Researcher: The target is an ABM domain-containing protein from Arthrobacter: MRSSCWSDVPLPRKKPKLILEHATLTIRPDGHEAFLAAFPQIRAHLVASRGCRSVDLYPSVDREDVYLLRVAWDTLEDHTEVFPGSEHGRAVLAELQDHVQSLDIVHFGGVPVSTSA

The starting binder is a nanobody of 116 residues: QLQLVESGGGLVQAGGSMRLSCAASGTISDYVVGWHRQAPGKQRELVAKILLKFPSYDDSVKGRFTISRDNTKNTVYLQMNSLKVEDTAVYYCAARNIYDSPIRYWGQGTQVTVSS

Backbone model:
């Protein structure tokens, strides 16, 4: 049993339950090359972030200026509470500021509805 | 949590100008902040928002309204010029974190009344 004398005990994390972030990114019309050149650094920060399991970027087949960034997280709070205040979250924001004109994020549970068996 | 307080509303004649302020209780640099309005009997509608340094506007206010932010004061402004009677509404400040889809924070609203 741990002693109550611990002065620097972190708060407990919620148990992981897999959350899928789908971020739709609209890039400046002439900014695609610069964005794609910056993406490896964005990916590196995301991969290093607490609770991040995977990072994938997909071009839209319908709109040339649109990408889907898909990120898997252990918990919703890892993305929505911890990440924004971290050095990694601040670095991702710094990389995005000159590329992304629009950002729409939806989070999904990681358990498919069709897997009830 | 983040608190938002609107100010600057009131009565103004058509063709006039007014500036709304949204003061936040904390750092807003990683938030998308927007202004919504609701006229009596109508649904609340987005008027303007600012993501990072990129503002966007509803077509009904383009060229007349300007959204801006001062991150050192944790404040977002809506400069409203060439006001019309149809701009009459309660104006709400709203914020969501850049990394989170739903709007999480709303202010109490400030009334804007444009008289002809």
């Amino acid at each position: 049993m741990r002693s109550s004398c611990w002065s620097d005990v972190p708060l407990p994390r919620k148990k992981p339950k897999l959350i899928l972030e789908h971020a739709t990114l609209t890039i400046r019309p002439d900014g695609h090359e610069a964005f794609l050149a910056a993406f490896p650094q964005i990916r590196a920060h995301l991969v290093a972030s607490r609770g991040c399991r995977s990072v994938d970027l997909y071009p839209s087949v319908d709109r040339e200026d649109v990408y889907l960034l898909r990120v898997a997280w252990d918990t919703l709070e890892d993305h929505t509470e911890v990440f924004p205040g971290s050095e990694h979250g601040r670095a991702v924001l710094a990389e995005l500021q000159d590329h992304v004109q629009s950002l729409d994020i939806v989070h999904f549970g990681g358990v498919p509805v069709s897997t009830s068996a | 949590q983040l608190q938002l307080v609107e100010s600057g509303g009131g009565l103004v004649q058509a063709g006039g100008s007014m500036r709304l302020s949204c003061a936040a209780s904390g750092t807003i640099s990683d938030y998308v902040v927007g202004w919504h309005r609701q006229a009596p009997g109508k649904q609340r509608e987005l008027v303007a928002k600012i993501l990072l340094k990129f503002p966007s506007y509803d077509d009904s206010v383009k060229g007349r309204f300007t959204i801006s932010r001062d991150n050192t004061k944790n404040t977002v402004y809506l400069q409203m010029n060439s006001l019309k009677v149809e701009d009459t509404a309660v104006y709400y400040c709203a914020a969501r974190n850049i990394y989170d889809s739903p709007i999480r924070y709303w202010g109490q609203g400030t009334q804007v009344t444009v008289s002809s």

How does it sit on the target?

Modeller: Every structure and effect on binding here is computed, not measured. Numbering runs sequentially along each chain, without an antibody scheme. In the binder's CDR2 loop, Leu51, Leu52 and Phe54 lie along the target between Gln97 and Leu103, while Lys53 forms a salt bridge with target Asp98. In CDR3, Ile98 meets target Leu103, Tyr99 and Asp100 rest on a helical patch, and Arg96 and Ser101 hydrogen-bond to the backbone of a target strand.

Researcher: How do you rate Leu52→Met as a replacement in the binder?

Modeller: Most likely harmful to predicted binding. Leucine rests against target Gln97. The methionine candidate cannot be placed reliably, so a cost from its more flexible chain is only a guess.

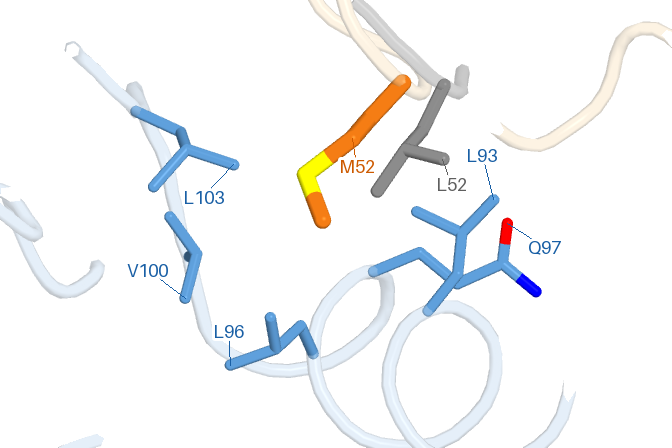
Leu52→Met near target Leu93, Leu96 and Gln97, with the old side chain gray, the new one orange and target residues blue. In every panel, a dashed line is a polar contact in that particular model; the discussion ignores those that don't recur across predictions.

Researcher: Does Ser101→Tyr make the association less stable?

Modeller: Yes, it is predicted to. Serine hydrogen-bonds to the backbone of target Ile105. Tyrosine carries its hydroxyl much farther out and may be unable to keep that bond, though its position is uncertain.

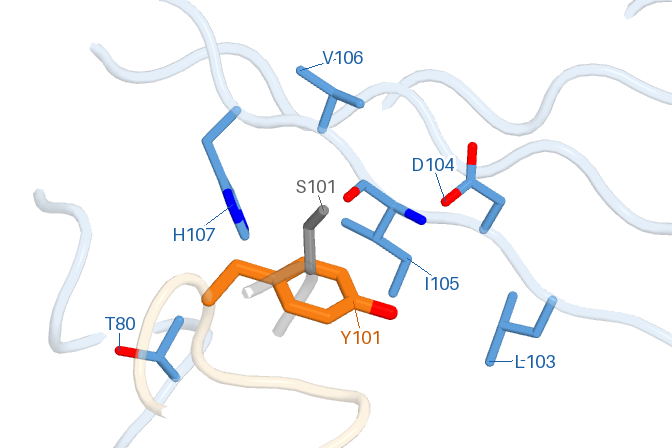
Ser101→Tyr laid onto the earlier pose, near target Ile105 and His107.

Researcher: Does Leu52→His reduce affinity?

Modeller: Yes, predicted affinity drops. A polar ring may be a poor substitute for leucine's hydrocarbon against target Gln97, but there is no dependable structure to confirm that.

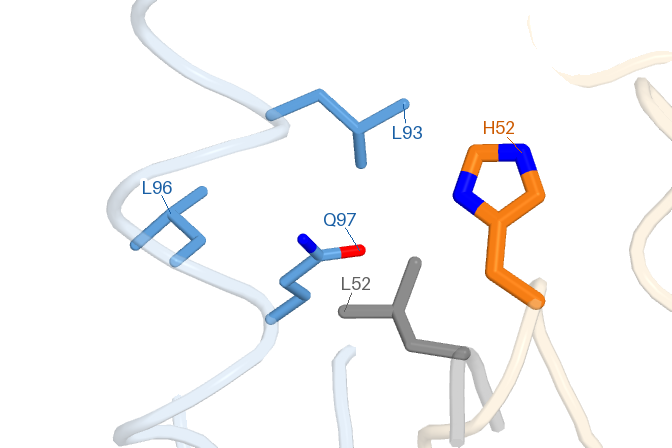
Leu52→His beside target Leu93, Leu96 and Gln97.

Researcher: I need a binder at least as good as the current lead. Does Leu52→Ile clear that bar?

Modeller: Yes, it roughly matches it in the predictions. Isoleucine keeps the contact with target Gln97 and adds Leu93, while binder Leu51 picks up target Val100. The additions bring no clear gain, so the starting design stays. Position 52 seems to prefer a branched aliphatic side chain.

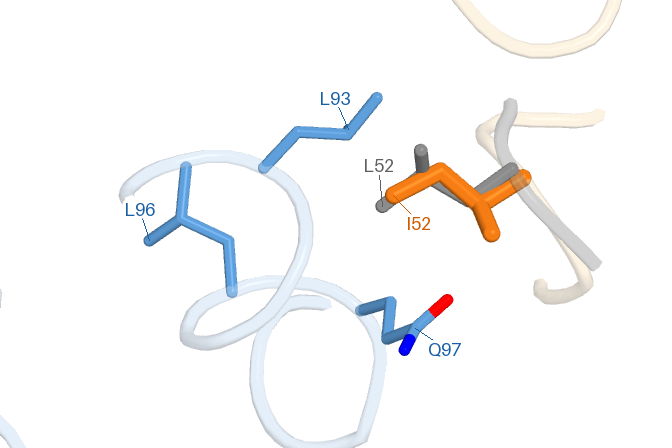
Leu52→Ile beside target Leu93, Leu96 and Gln97.

Researcher: What is the net effect of Phe54→Tyr?

Modeller: Essentially none on computed binding, so phenylalanine stays. Its ring touches target Gln97, Val100 and Gln101. An added hydroxyl appears tolerated, though where it would sit is unresolved.

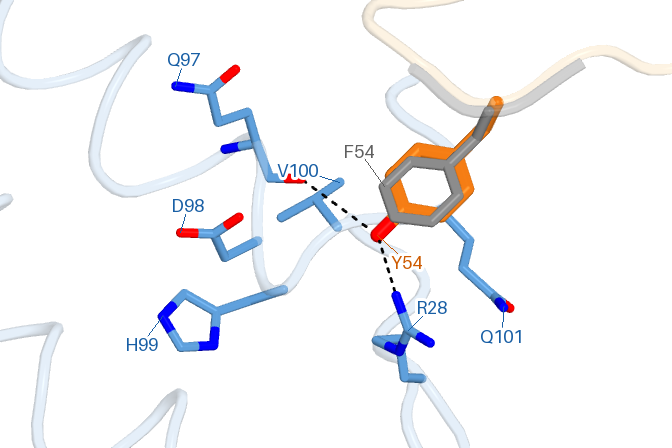
Phe54→Tyr near target Gln97, Val100 and Gln101.

Researcher: How would you rate Ile98→Tyr?

Modeller: Probably harmful, by the prediction. Isoleucine makes a hydrophobic contact with target Leu103. A larger, rigid ring may not fit there, but this candidate's geometry is too uncertain to tell.

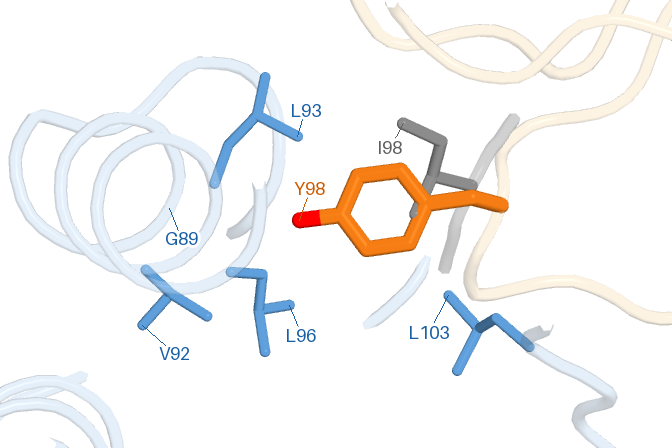
Ile98→Tyr laid onto the earlier pose, near target Leu93, Leu96 and Leu103.

Researcher: Does Tyr99→Gln destabilize the complex?

Modeller: Yes, the modelled association is less stable. Tyrosine lies against target His79, Phe83, Pro84 and Ile105. No trustworthy arrangement emerges for glutamine, which presumably cannot supply the same broad aromatic surface.

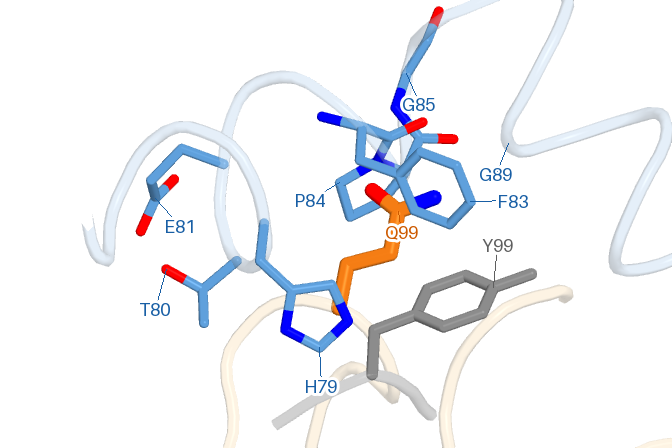
Tyr99→Gln laid onto the earlier pose, near target His79, Phe83 and Pro84.

Researcher: Does Asp100→Leu lower affinity for the target?

Modeller: No, it raises predicted affinity greatly, and this candidate becomes the current lead. Both side chains touch target Thr80. Covering a carboxylate costs it favorable contacts with water, whereas leucine can rest against threonine's methyl group without that penalty, which may explain the gain. It comes even though binder Arg96 loses its hydrogen bond to the backbone of target Leu103.

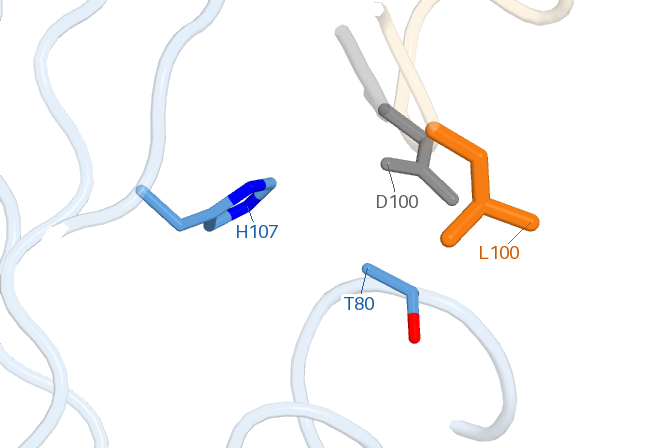
Asp100→Leu beside target Thr80 and His107.

Researcher: Is Phe54→Asp at least as good as this lead?

Modeller: No, it is predicted to fall short. In the current lead, the ring spans target Arg28, Asp98, His99, Val100 and Gln101. Aspartate keeps only the Gln101 contact and brings a charge that may be costly to accommodate.

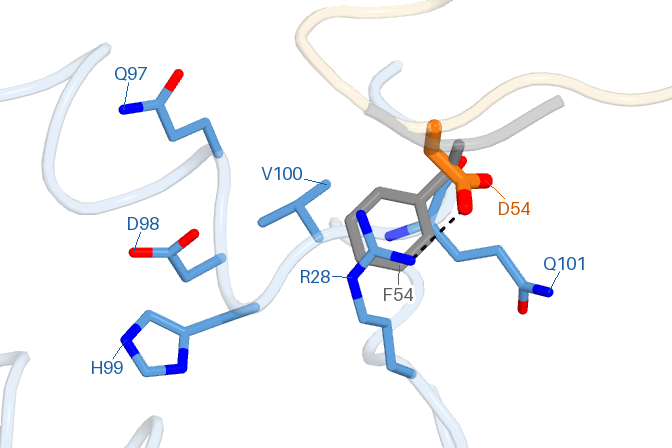
Phe54→Asp near target Arg28 and Gln97 through Gln101.

Researcher: What does Arg96→Glu do to binding overall?

Modeller: A net loss is predicted. Arginine only grazes target Leu103 and Asp104. Glutamate makes no lasting contact, and binder Ser101 loses its hydrogen bond to target Ile105. A negative charge near target Asp104 could be unfavorable.

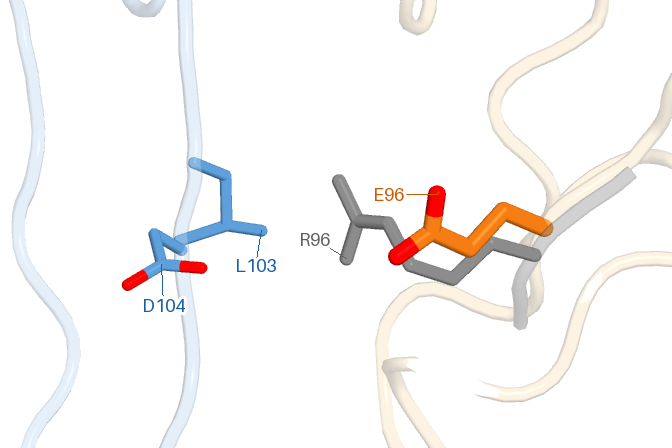
Arg96→Glu near target Leu103 and Asp104.

Researcher: What is your rating of Phe54→Arg?

Modeller: Most likely harmful to modelled binding. In place of the ring's broad packing, arginine hydrogen-bonds to the backbone of target Gln97 and Val100, but presses against the like charge of target Arg28. Binder Leu51 also loses target Leu103, and binder Lys53 loses its salt bridge. Those costs seem to outweigh the new bonds.

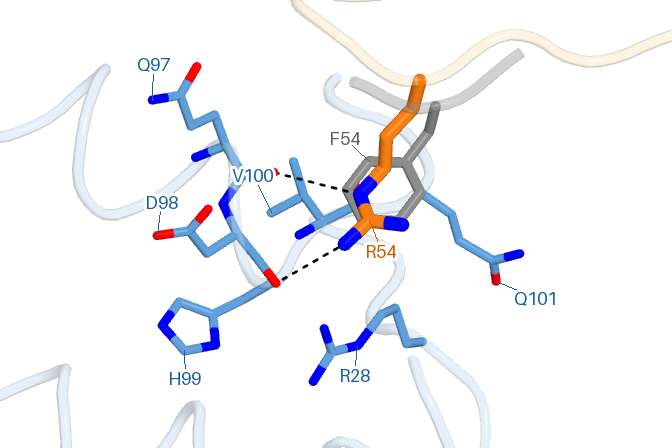
Phe54→Arg near target Arg28, Gln97 and Val100.

Researcher: Does Phe54→Ala make the association less stable?

Modeller: No, it is predicted to become more stable, and Ala54 joins Leu100 in the current lead. Of the ring's contacts, only target Gln101 remains, and binder Ser101 loses its bond to target Ile105, so the contacts do not explain the gain. Aspartate touches the same residue yet fares worse, suggesting that being small and uncharged matters.

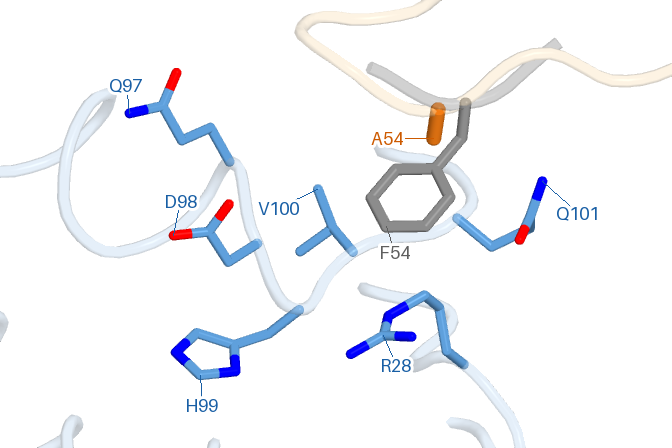
Phe54→Ala near target Arg28, Val100 and Gln101.

Researcher: Does Ile98→Phe reduce affinity?

Modeller: Yes, computed affinity falls sharply. Isoleucine sits against target Leu103, while phenylalanine cannot be positioned with confidence. Since tyrosine also loses here, the ring's size or shape is a likelier cause than polarity.

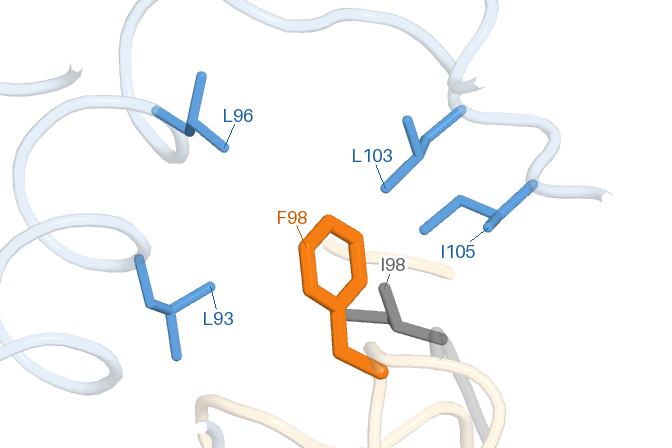
Ile98→Phe among target Leu93, Leu96, Leu103 and Ile105.

Researcher: With Ala54 and Leu100 in place, does Tyr99→Gln at least match the current lead?

Modeller: No, its predicted binding falls far short. Tyrosine here contacts target His79, Phe83 and Pro84, and glutamine's placement is again unclear. The ring appears important in both backgrounds.

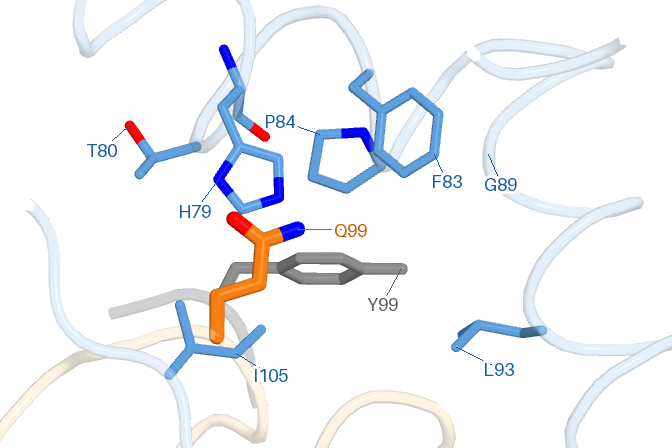
Tyr99→Gln laid onto the earlier pose, near target His79, Phe83, Pro84 and Ile105.

Researcher: What is the net result of Ala54→Thr?

Modeller: A loss in expected binding. Threonine trades alanine's contact with target Gln101 for a hydrogen bond to the backbone of target Val100. Binder Ser101 regains its bond to target Ile105, but binder Leu52 comes away from target Leu96. That hydrophobic packing may be worth more than the added bonds.

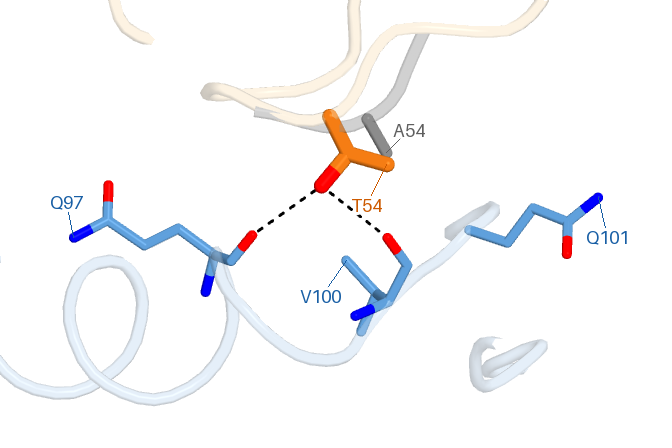
Ala54→Thr beside target Gln97, Val100 and Gln101.

Researcher: How do you rate Asp30→Tyr, in CDR1?

Modeller: Most likely beneficial, according to the prediction, and it is carried into the current lead. Aspartate only brushes target Pro84 and Leu93, whereas tyrosine settles against Pro84. Aromatic rings often stack well on proline, a plausible source of the gain.

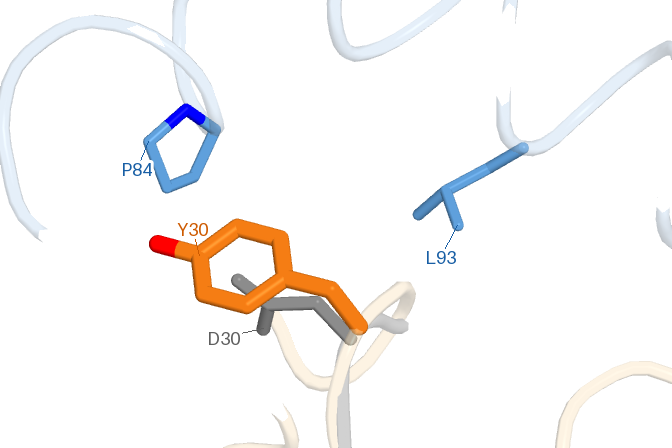
Asp30→Tyr near target Pro84 and Leu93.

Researcher: Does Val33→Met make the complex less stable?

Modeller: No, predicted stability is about the same. Neither side chain at this CDR1 position consistently reaches the target, and valine stays.

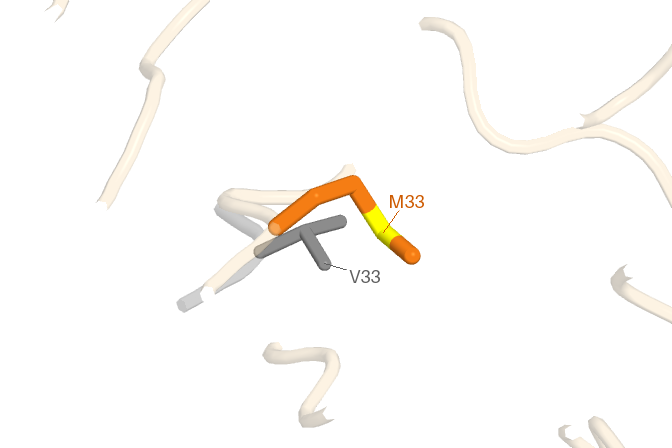
Val33→Met, with no target residue close enough to be drawn.

Researcher: Does Ala54→Asp cost affinity?

Modeller: Yes, the predicted loss is large. Alanine's contact with target Gln101 gives way to a salt bridge with target Arg28. That pairing perhaps fails to repay the cost of drawing a charge out of water.

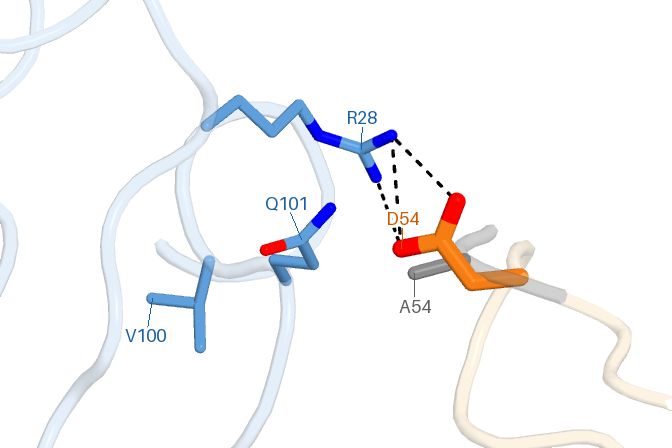
Ala54→Asp near target Arg28, Val100 and Gln101.

Researcher: What is the net effect of Tyr99→Arg?

Modeller: A large loss in modelled binding. Tyrosine nestles among target His79, Thr80, Phe83, Pro84 and Ile105. Arginine has no reliable placement, but like glutamine it is flexible and polar, and probably suits this patch poorly.

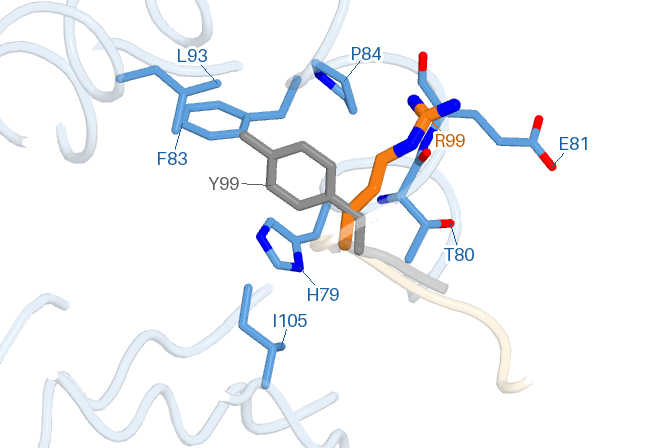
Tyr99→Arg laid onto the earlier pose, near target His79, Phe83 and Pro84.

Researcher: Which design comes out best overall?

Modeller: The one carrying Asp30→Tyr, Phe54→Ala and Asp100→Leu. It is predicted to bind far better than the start, and its modelled interface is moderately confident.

Its sequence is: QLQLVESGGGLVQAGGSMRLSCAASGTISYYVVGWHRQAPGKQRELVAKILLKAPSYDDSVKGRFTISRDNTKNTVYLQMNSLKVEDTAVYYCAARNIYLSPIRYWGQGTQVTVSS

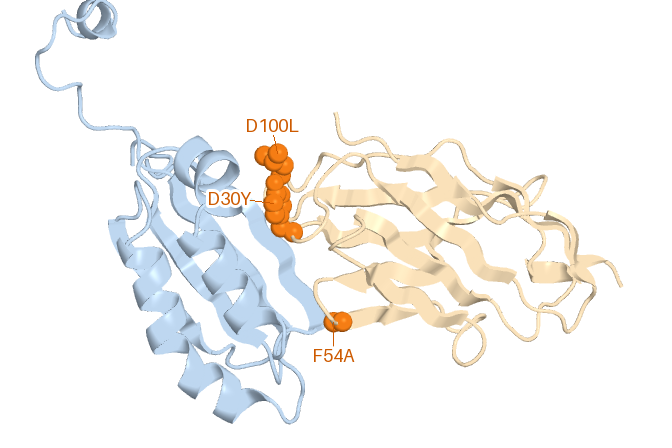
The whole final complex, with the target pale blue, the binder pale orange and the side chains that differ from the start as orange spheres.

Researcher: So what does this target want from a binder?

Modeller: The predictions favor aromatic and hydrophobic cover for the target's helical patch: binder Tyr99 against His79, Phe83 and Pro84, binder Leu100 against Thr80, and binder Tyr30 against Pro84. They favor branched aliphatic residues nearby, with isoleucine at binder position 98 on target Leu103, and leucine or isoleucine at 52 by target Leu93 and Gln97. At binder position 54, alanine does best among the residues compared. Binder Leu51 on target Leu103 and the salt bridge from binder Lys53 to target Asp98 complete the interface, though no replacement tests either.

On the binder, the predictions argue against aspartate at 30 or 100, methionine or histidine at 52, either charge or threonine at 54, glutamate at 96, aromatic rings at 98, flexible polar chains at 99 and tyrosine at 101. An extra hydrogen bond or salt bridge does not by itself promise better predicted binding; nonpolar side chains of suitable size appear to matter more.